The target is a bacterial esterase.

Target sequence: MTAYHHLVQYYETDRMGITHHSNYIRWMEEARVHFLAEIGWPYDKLEEAGIISPVTAVHCIYLATSTFADTISISVEVEKVKAARLTLSYQMINQKGKTVCQAQSEHSFLTLENRFVNLKKNFPDFYDKLAALSQ

Starting nanobody, numbered sequentially along the chain: EVQLAESGGGLVEPGGSLRLSCAASGRITSDTALGWGRQAPGKQRELVATILGSGFAGYVDSVKGRFTISRDNAKNTVYLQMNSLKPEDTAVYYCNASEETYHGFEPTSWGQGTQVTVSS

Here is the predicted structure of the unmutated complex.
Amino acid sequence: MTAYHHLVQYYETDRMGITHHSNYIRWMEEARVHFLAEIGWPYDKLEEAGIISPVTAVHCIYLATSTFADTISISVEVEKVKAARLTLSYQMINQKGKTVCQAQSEHSFLTLENRFVNLKKNFPDFYDKLAALSQ
Amino acid sequence: EVQLAESGGGLVEPGGSLRLSCAASGRITSDTALGWGRQAPGKQRELVATILGSGFAGYVDSVKGRFTISRDNAKNTVYLQMNSLKPEDTAVYYCNASEETYHGFEPTSWGQGTQVTVSS
Repeated sequence: MTAYHHLVQYYETDRMGITHHSNYIRWMEEARVHFLAEIGWPYDKLEEAGIISPVTAVHCIYLATSTFADTISISVEVEKVKAARLTLSYQMINQKGKTVCQAQSEHSFLTLENRFVNLKKNFPDFYDKLAALSQ
Repeated sequence: EVQLAESGGGLVEPGGSLRLSCAASGRITSDTALGWGRQAPGKQRELVATILGSGFAGYVDSVKGRFTISRDNAKNTVYLQMNSLKPEDTAVYYCNASEETYHGFEPTSWGQGTQVTVSS
């Protein structure tokens, strides 16, 4: 899987030039969108198949700061997949190879009518793809 | 206020192992992020590892694969298992607790430290 690259924007930093910590969560979404598209299951394909995947939790560990014009490479891995739950992990590395953030997101799966989805039973191709990528 | 008390430091040969412990008390919950930092002679204090109440842990690059952070929420205790120790790991190790501040999520409380010396 290829890393997603984010160029830190001036508006993402505070007056002291430090990236506000909330932006790392936005970058997780950007990287997740890239990851799902790369594995052949972009969000619009999932929605067309009748499922949505809300984020149920986000965890971030901030290890170093970032600033305007840093390039942040974000790698996404499947940490755990269950029949109805997905856990993704993220490693965010600056252009100098320094880890700035390690993060995790947890996801559930629902129908468009907000009913619980058993991914393994009802969407086995997607489930099997995620399981094959699981560490 | 958060009180943090480290133990387990000592002298060890290169390649050896040590386990540090930190007892946390005071204004602390299972949601409080706990971690370790270190300060080597002549250097500034650096972060080493952080663990969230969920068990999710992060490490600086220099210790990945060698150090493992863990916590016991029932005892409010955080541990740092240090394996494959190198002379470069010689430092005073400090336990910390983090909270959200105006500048972001950062350590706001630190213990008194425990000395780790790695030498032949």

All structures and changes in binding described here are computed by modelling the interface, and none is measured.

## Round 1: A57G and G58A

Swapping A57G and G58A together in the binder's CDR2 leaves the design far behind the start in the prediction. Both original residues only graze the target's I61 and Q102, with G58 also near its L63. The variant has no reliable pose. Such light contacts do not explain the drop, though moving a glycine may change the shapes this stretch of backbone can adopt.

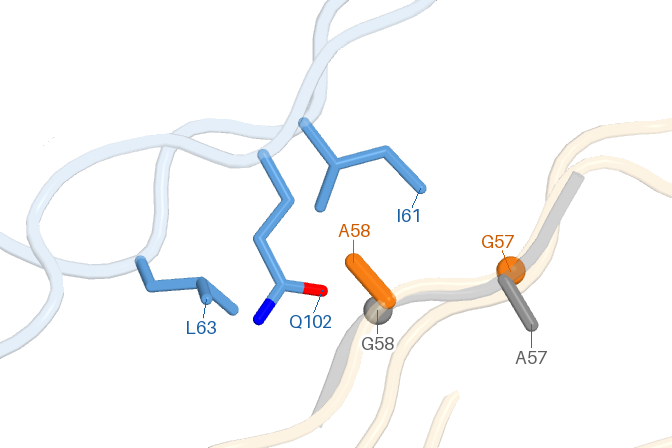
A57G and G58A beside the target's I61, L63 and Q102, with old side chains in gray, new ones in orange and target residues in blue. Only one of the repeated predictions is pictured each time, with dashes for its possible hydrogen bonds; the text counts only contacts that most of the models share.

## Round 2: F105Y

F105Y, in CDR3, is expected to make little difference. The phenylalanine rests against the target's Y62, whereas the tyrosine only brushes Y62 and H21. Meanwhile, the binder's H103 gains contact with the target's M16, which may offset the looser fit. The starting design stays.

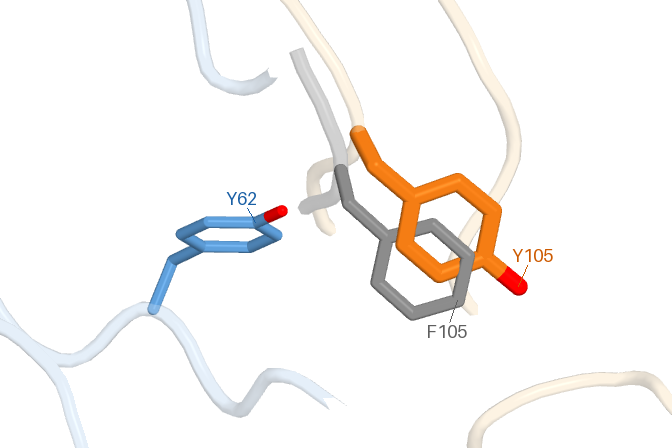
F105Y next to the target's Y62.

## Round 3: T50Y and G58V

The CDR2 pair T50Y and G58V is expected to hurt badly. The binder's T50 sits against the target's I61, and G58 lies close to the same side chain. With both enlarged, the model cannot place the binder with confidence. Crowding around I61 is plausible, but either swap could be responsible.

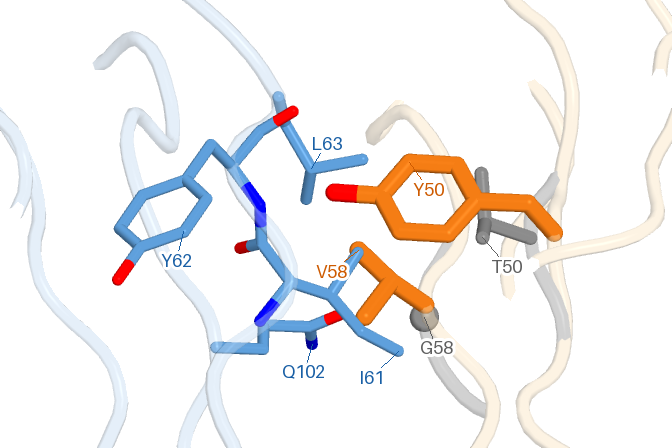
T50Y and G58V laid onto the earlier pose, with the target's I61, Y62, L63 and Q102.

## Round 4: Y102R

With Y102R in CDR3, the design comes out far ahead in the prediction. The tyrosine has no consistent contact with the target. The arginine forms a salt bridge with the target's D14, lies against H20, and makes a backbone-to-backbone hydrogen bond with H21. The binder's H103 now also packs against D14 and hydrogen-bonds to it, while framework K64 gains a hydrogen bond to the target's Q91.

A long, positively charged side chain seems well suited to reaching this aspartate, and may settle the surrounding loop as it does so. This becomes the best design so far.

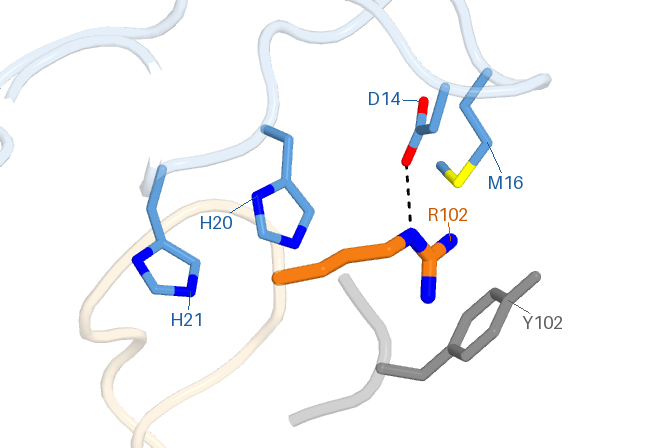
Y102R with the old binder laid onto the new pose, near the target's D14, M16, H20 and H21.

## Round 5: R102D and H103F

R102D with H103F falls far behind the best design so far in the prediction. Both original residues engage the target's D14, and the binder's H103 also touches its M16 and I18. No dependable pose emerges for the variant. Aspartate would bring a like charge toward D14, and the phenylalanine ring cannot replace histidine's hydrogen bond, so both swaps may contribute.

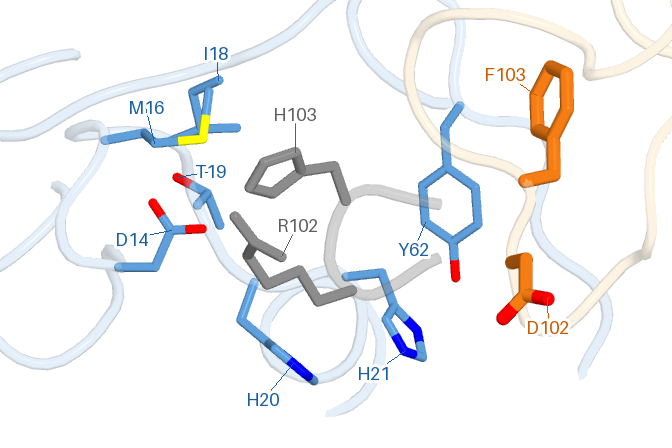
R102D and H103F laid onto the earlier pose, around the target's D14, M16, I18, H20 and H21.

## Round 6: R102E and F105Y

Combining R102E with F105Y is also expected to hurt severely. The binder's position becomes uncertain, so neither the salt bridge to the target's D14 nor the packing on its Y62 can be traced. F105Y alone changed little on the starting design, making the charge reversal near D14 the likelier cause.

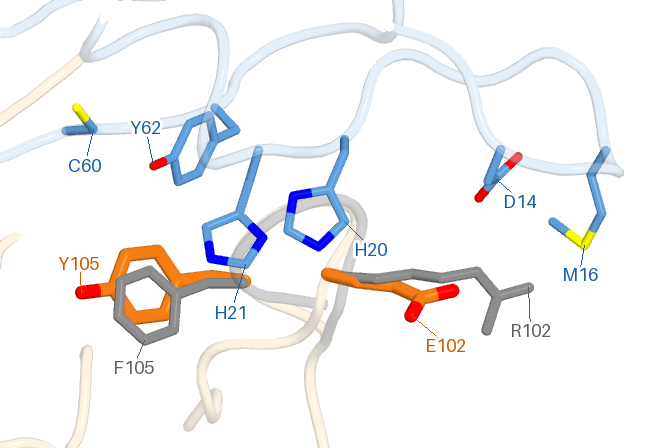
R102E and F105Y with the target's D14, H20, H21 and Y62.

## Round 7: S54N and E100L

S54N in CDR2 and E100L in CDR3 together come out ahead in the prediction. Serine barely reaches the target's H59, whereas asparagine packs against it and hydrogen-bonds to both H59 and Q104. At binder position 100, a glutamate that only skims the target's H21 gives way to a leucine nestled against H21 and Y62.

Ring faces are natural partners for a nonpolar side chain, but both swaps add contacts and this round cannot divide the credit. Both enter the best design so far.

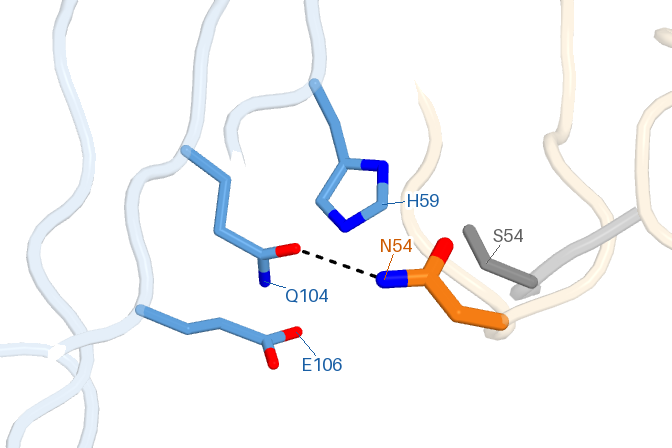
S54N beside the target's H59, Q104 and E106.

## Round 8: F56V and G58Y

The prediction puts F56V with G58Y far behind. The binder's F56 spreads across the target's I61, Q102, A103 and Q104, a strand surface that valine is probably too short to cover. Tyrosine also adds a large ring where G58 has no side chain. The variant yields no trustworthy pose, leaving both explanations open.

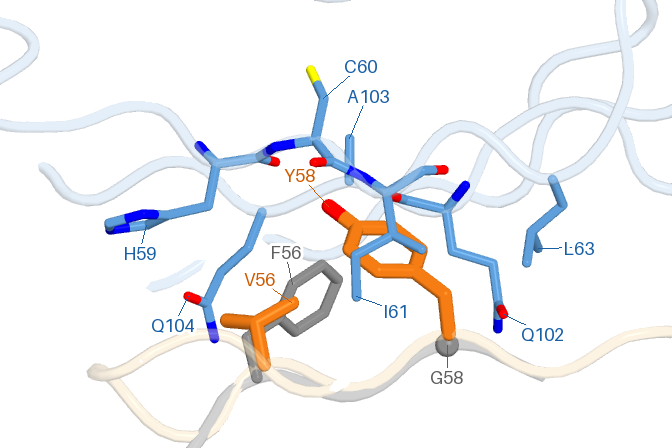
F56V and G58Y laid onto the earlier pose, over the target's I61, L63, Q102, A103 and Q104.

## Round 9: N54S and F105H

The swaps N54S and F105H are expected to help. Returning to serine gives up the hydrogen bonds to the target's H59 and Q104, leaving only a faint touch on H59. The binder's H105 packs against the target's Y62, as the phenylalanine does.

The contacts do not explain the gain, although a smaller, more polar ring might sit more comfortably beside Y62. The best design so far now carries R102, L100 and H105, with serine restored at 54.

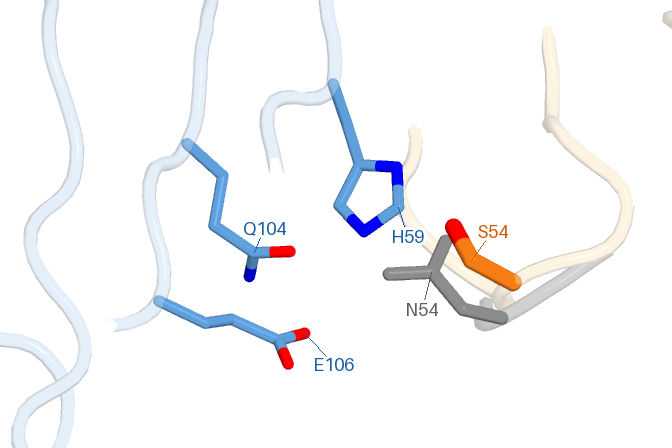
N54S beside the target's H59, Q104 and E106.

## Round 10: T50R and H105Y

T50R paired with H105Y comes out far behind in the prediction. Arginine keeps the threonine's contact with the target's I61 and adds a hydrogen bond to the backbone of Y62, while the new tyrosine still rests on Y62. Nothing in these contacts accounts for the loss. Fitting a long, charged residue beside nonpolar I61 may be costly, and giving up the histidine may matter too.

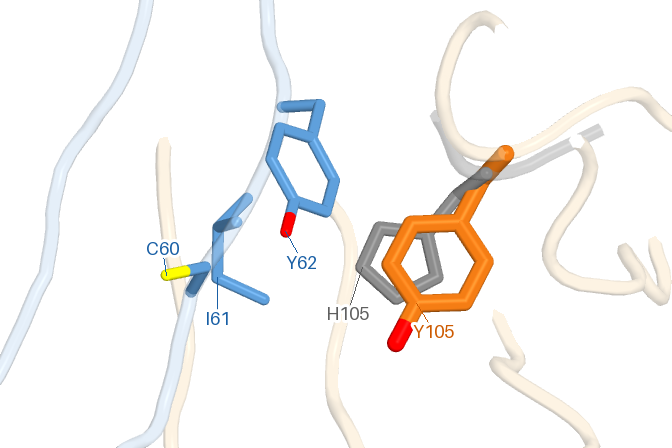
H105Y with the target's C60, I61 and Y62.

## Round 11: G58Y and R102G

G58Y and R102G together are expected to hurt a great deal. Glycine at binder position 102 has no side chain to pair with the target's D14 or lean on H20, and tyrosine at 58 adds bulk near the target's I61 and L63. The model settles on no convincing arrangement, and either change might be enough to cause that.

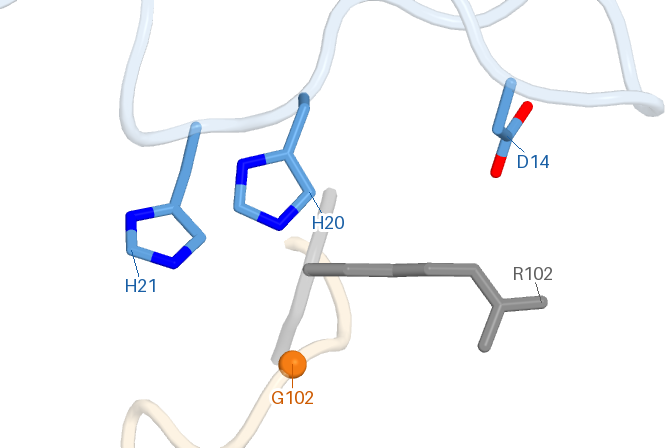
R102G laid onto the earlier pose, near the target's D14, H20 and H21.

## Round 12: F56Y

F56Y comes out level with the best design so far in the prediction. The ring still covers the target's H59, I61, Q102, A103 and Q104, and the tyrosine adds hydrogen bonds to Q102 and the backbone of A103. The binder's backbone bond to that glutamine shifts from Y59 to A57, and its K64 loses the bond to the target's Q91. Gains and losses may cancel, and F56 is retained.

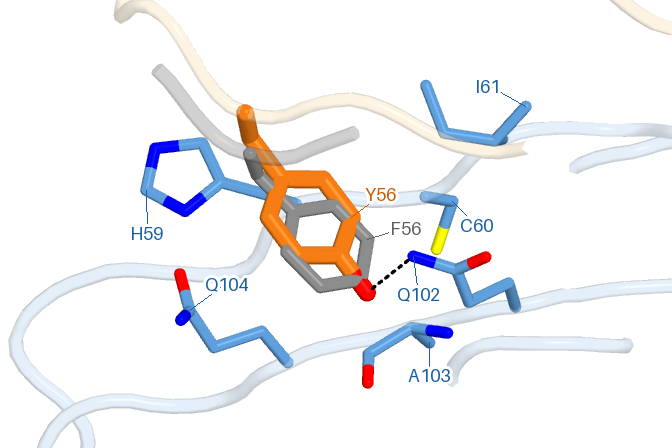
F56Y over the target's H59, I61, Q102, A103 and Q104.

## Round 13: Y59S

No real change is expected from Y59S in CDR2. This binder residue hydrogen-bonds to the target's Q102 through its backbone, which serine does as well, so the ring appears dispensable. The bond from the binder's K64 to the target's Q91 disappears without evident cost. The swap is not carried forward.

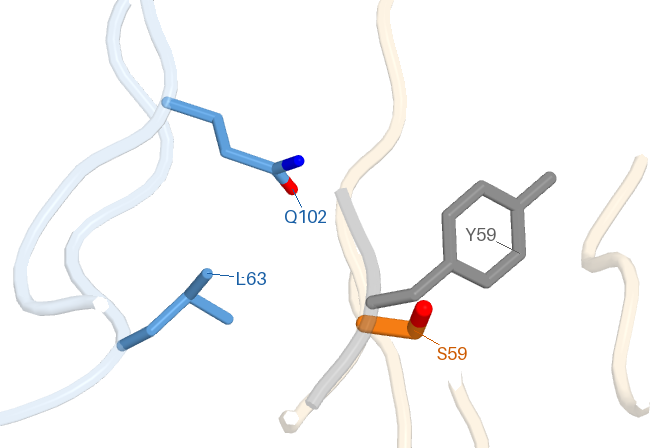
Y59S near the target's L63 and Q102.

## Round 14: F56I and H105D

With F56I and H105D, the design drops far behind in the prediction. Isoleucine keeps contact with the target's H59 and Q104 but loses I61, Q102 and A103. Aspartate only grazes the target's C60 and Y62, where histidine packs against Y62.

The binder's L52 also comes away from the target's H59, and its L100 from Y62, although R102 gains packing on D14. Removing both rings seems to loosen both loops, and the share of each swap is unknown.

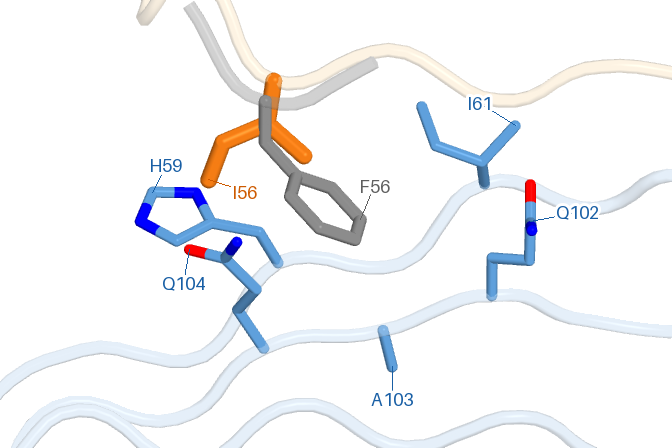
F56I with the target's H59, I61, Q102, A103 and Q104.

## Round 15: F56L and A57S

The pair F56L and A57S is expected to hurt. Leucine reaches the same target residues as phenylalanine, and serine, like alanine, only brushes the target's I61 and Q102. The one visible loss is the bond from the binder's K64 to the target's Q91, which seemed unimportant in round 13. A flat ring may fit this surface more closely than a branched chain, though the serine could also be responsible.

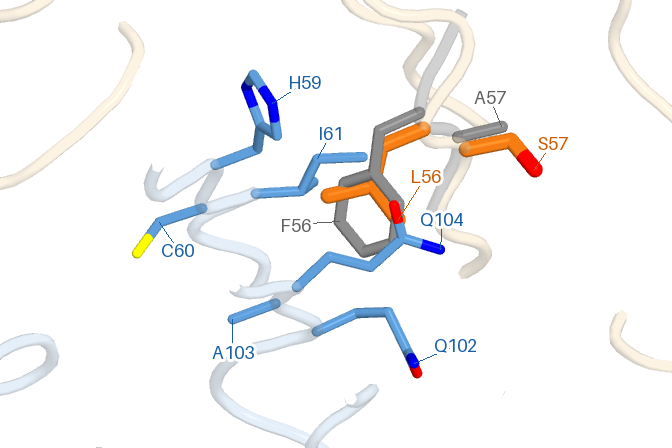
F56L and A57S against the target's H59, I61, Q102, A103 and Q104.

## Round 16: S54N and Y59S

S54N with Y59S leaves the prediction essentially unchanged, and neither is kept. Asparagine again packs on the target's H59 and hydrogen-bonds to H59 and Q104, while the binder's S59 preserves the backbone bond to the target's Q102.

Since Y59S alone is neutral, the asparagine's bonds appear to add little, perhaps because water satisfies these groups equally well. That points to E100L and F105H as the likelier sources of the gains in rounds 7 and 9, although neither is tested alone.

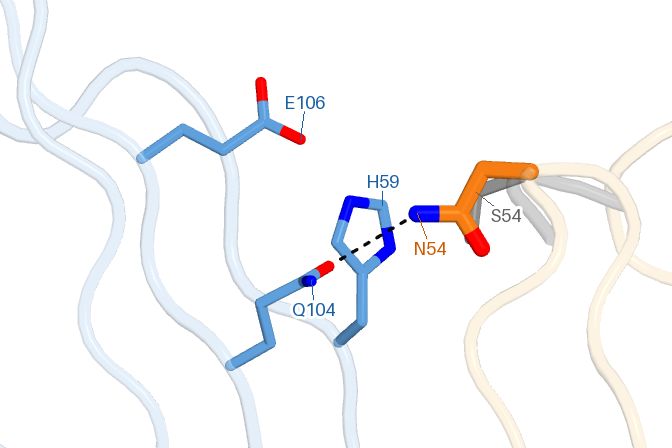
S54N near the target's H59, Q104 and E106.

## Round 17: G58S and R102K

G58S combined with R102K finishes far behind in the prediction. Lysine keeps the salt bridge to the target's D14 and the backbone bond to H21, but lacks arginine's packing on H20. Serine presses against the target's I61 and Q102, which glycine barely reaches.

In the framework, the binder's L47 loses the target's L63, and its D61 loses its hydrogen bonds to T99. Even a small side chain at 58 may push this edge of the binder away, but the lysine's part cannot be separated.

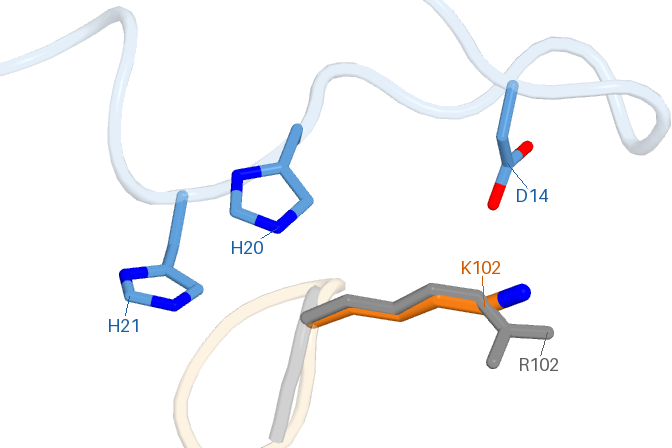
R102K with the target's D14, H20 and H21.

## The final design

The best design overall comes from round 9 and carries E100L, Y102R and F105H. It comes out far ahead of the start in the prediction, with a confidently modelled interface.

Final sequence: EVQLAESGGGLVEPGGSLRLSCAASGRITSDTALGWGRQAPGKQRELVATILGSGFAGYVDSVKGRFTISRDNAKNTVYLQMNSLKPEDTAVYYCNASELTRHGHEPTSWGQGTQVTVSS

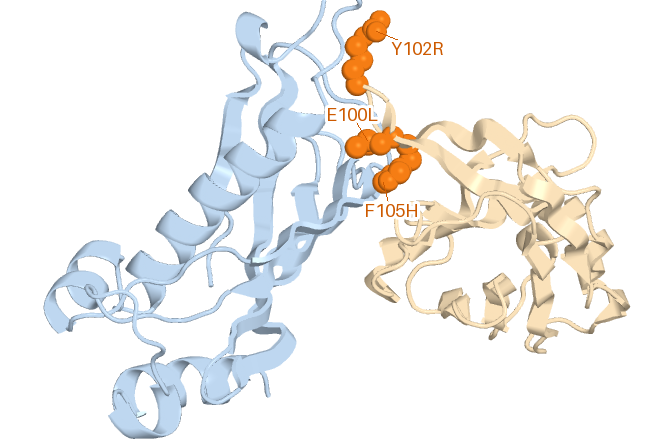
The final complex, with the target in pale blue, the binder in pale orange and side chains that differ from the start as orange spheres.

## What this target wants

In CDR3, the predictions most clearly favor arginine at binder position 102, reaching the target's D14 and H20, with H103 alongside. They also lean toward nonpolar leucine at 100 against the target's H21 and Y62, and a compact histidine ring at 105 against Y62.

In CDR2, they favor phenylalanine or tyrosine at 56, lying across the target's strands at H59, I61 and Q102 to Q104. The binder's T50 and L52 also pack on I61, and its framework L47 and D61 meet the target's L63 and T99. Binder positions 54 and 59 look tolerant, and extra hydrogen bonds at 54 or 56 bring no clear predicted benefit.

The changes to avoid, all inferred from paired swaps, are replacing the binder's R102 (especially with an acidic residue), adding any side chain at 58, putting a bulky residue at 50, and exchanging the ring at 56 or 105 for a nonaromatic side chain.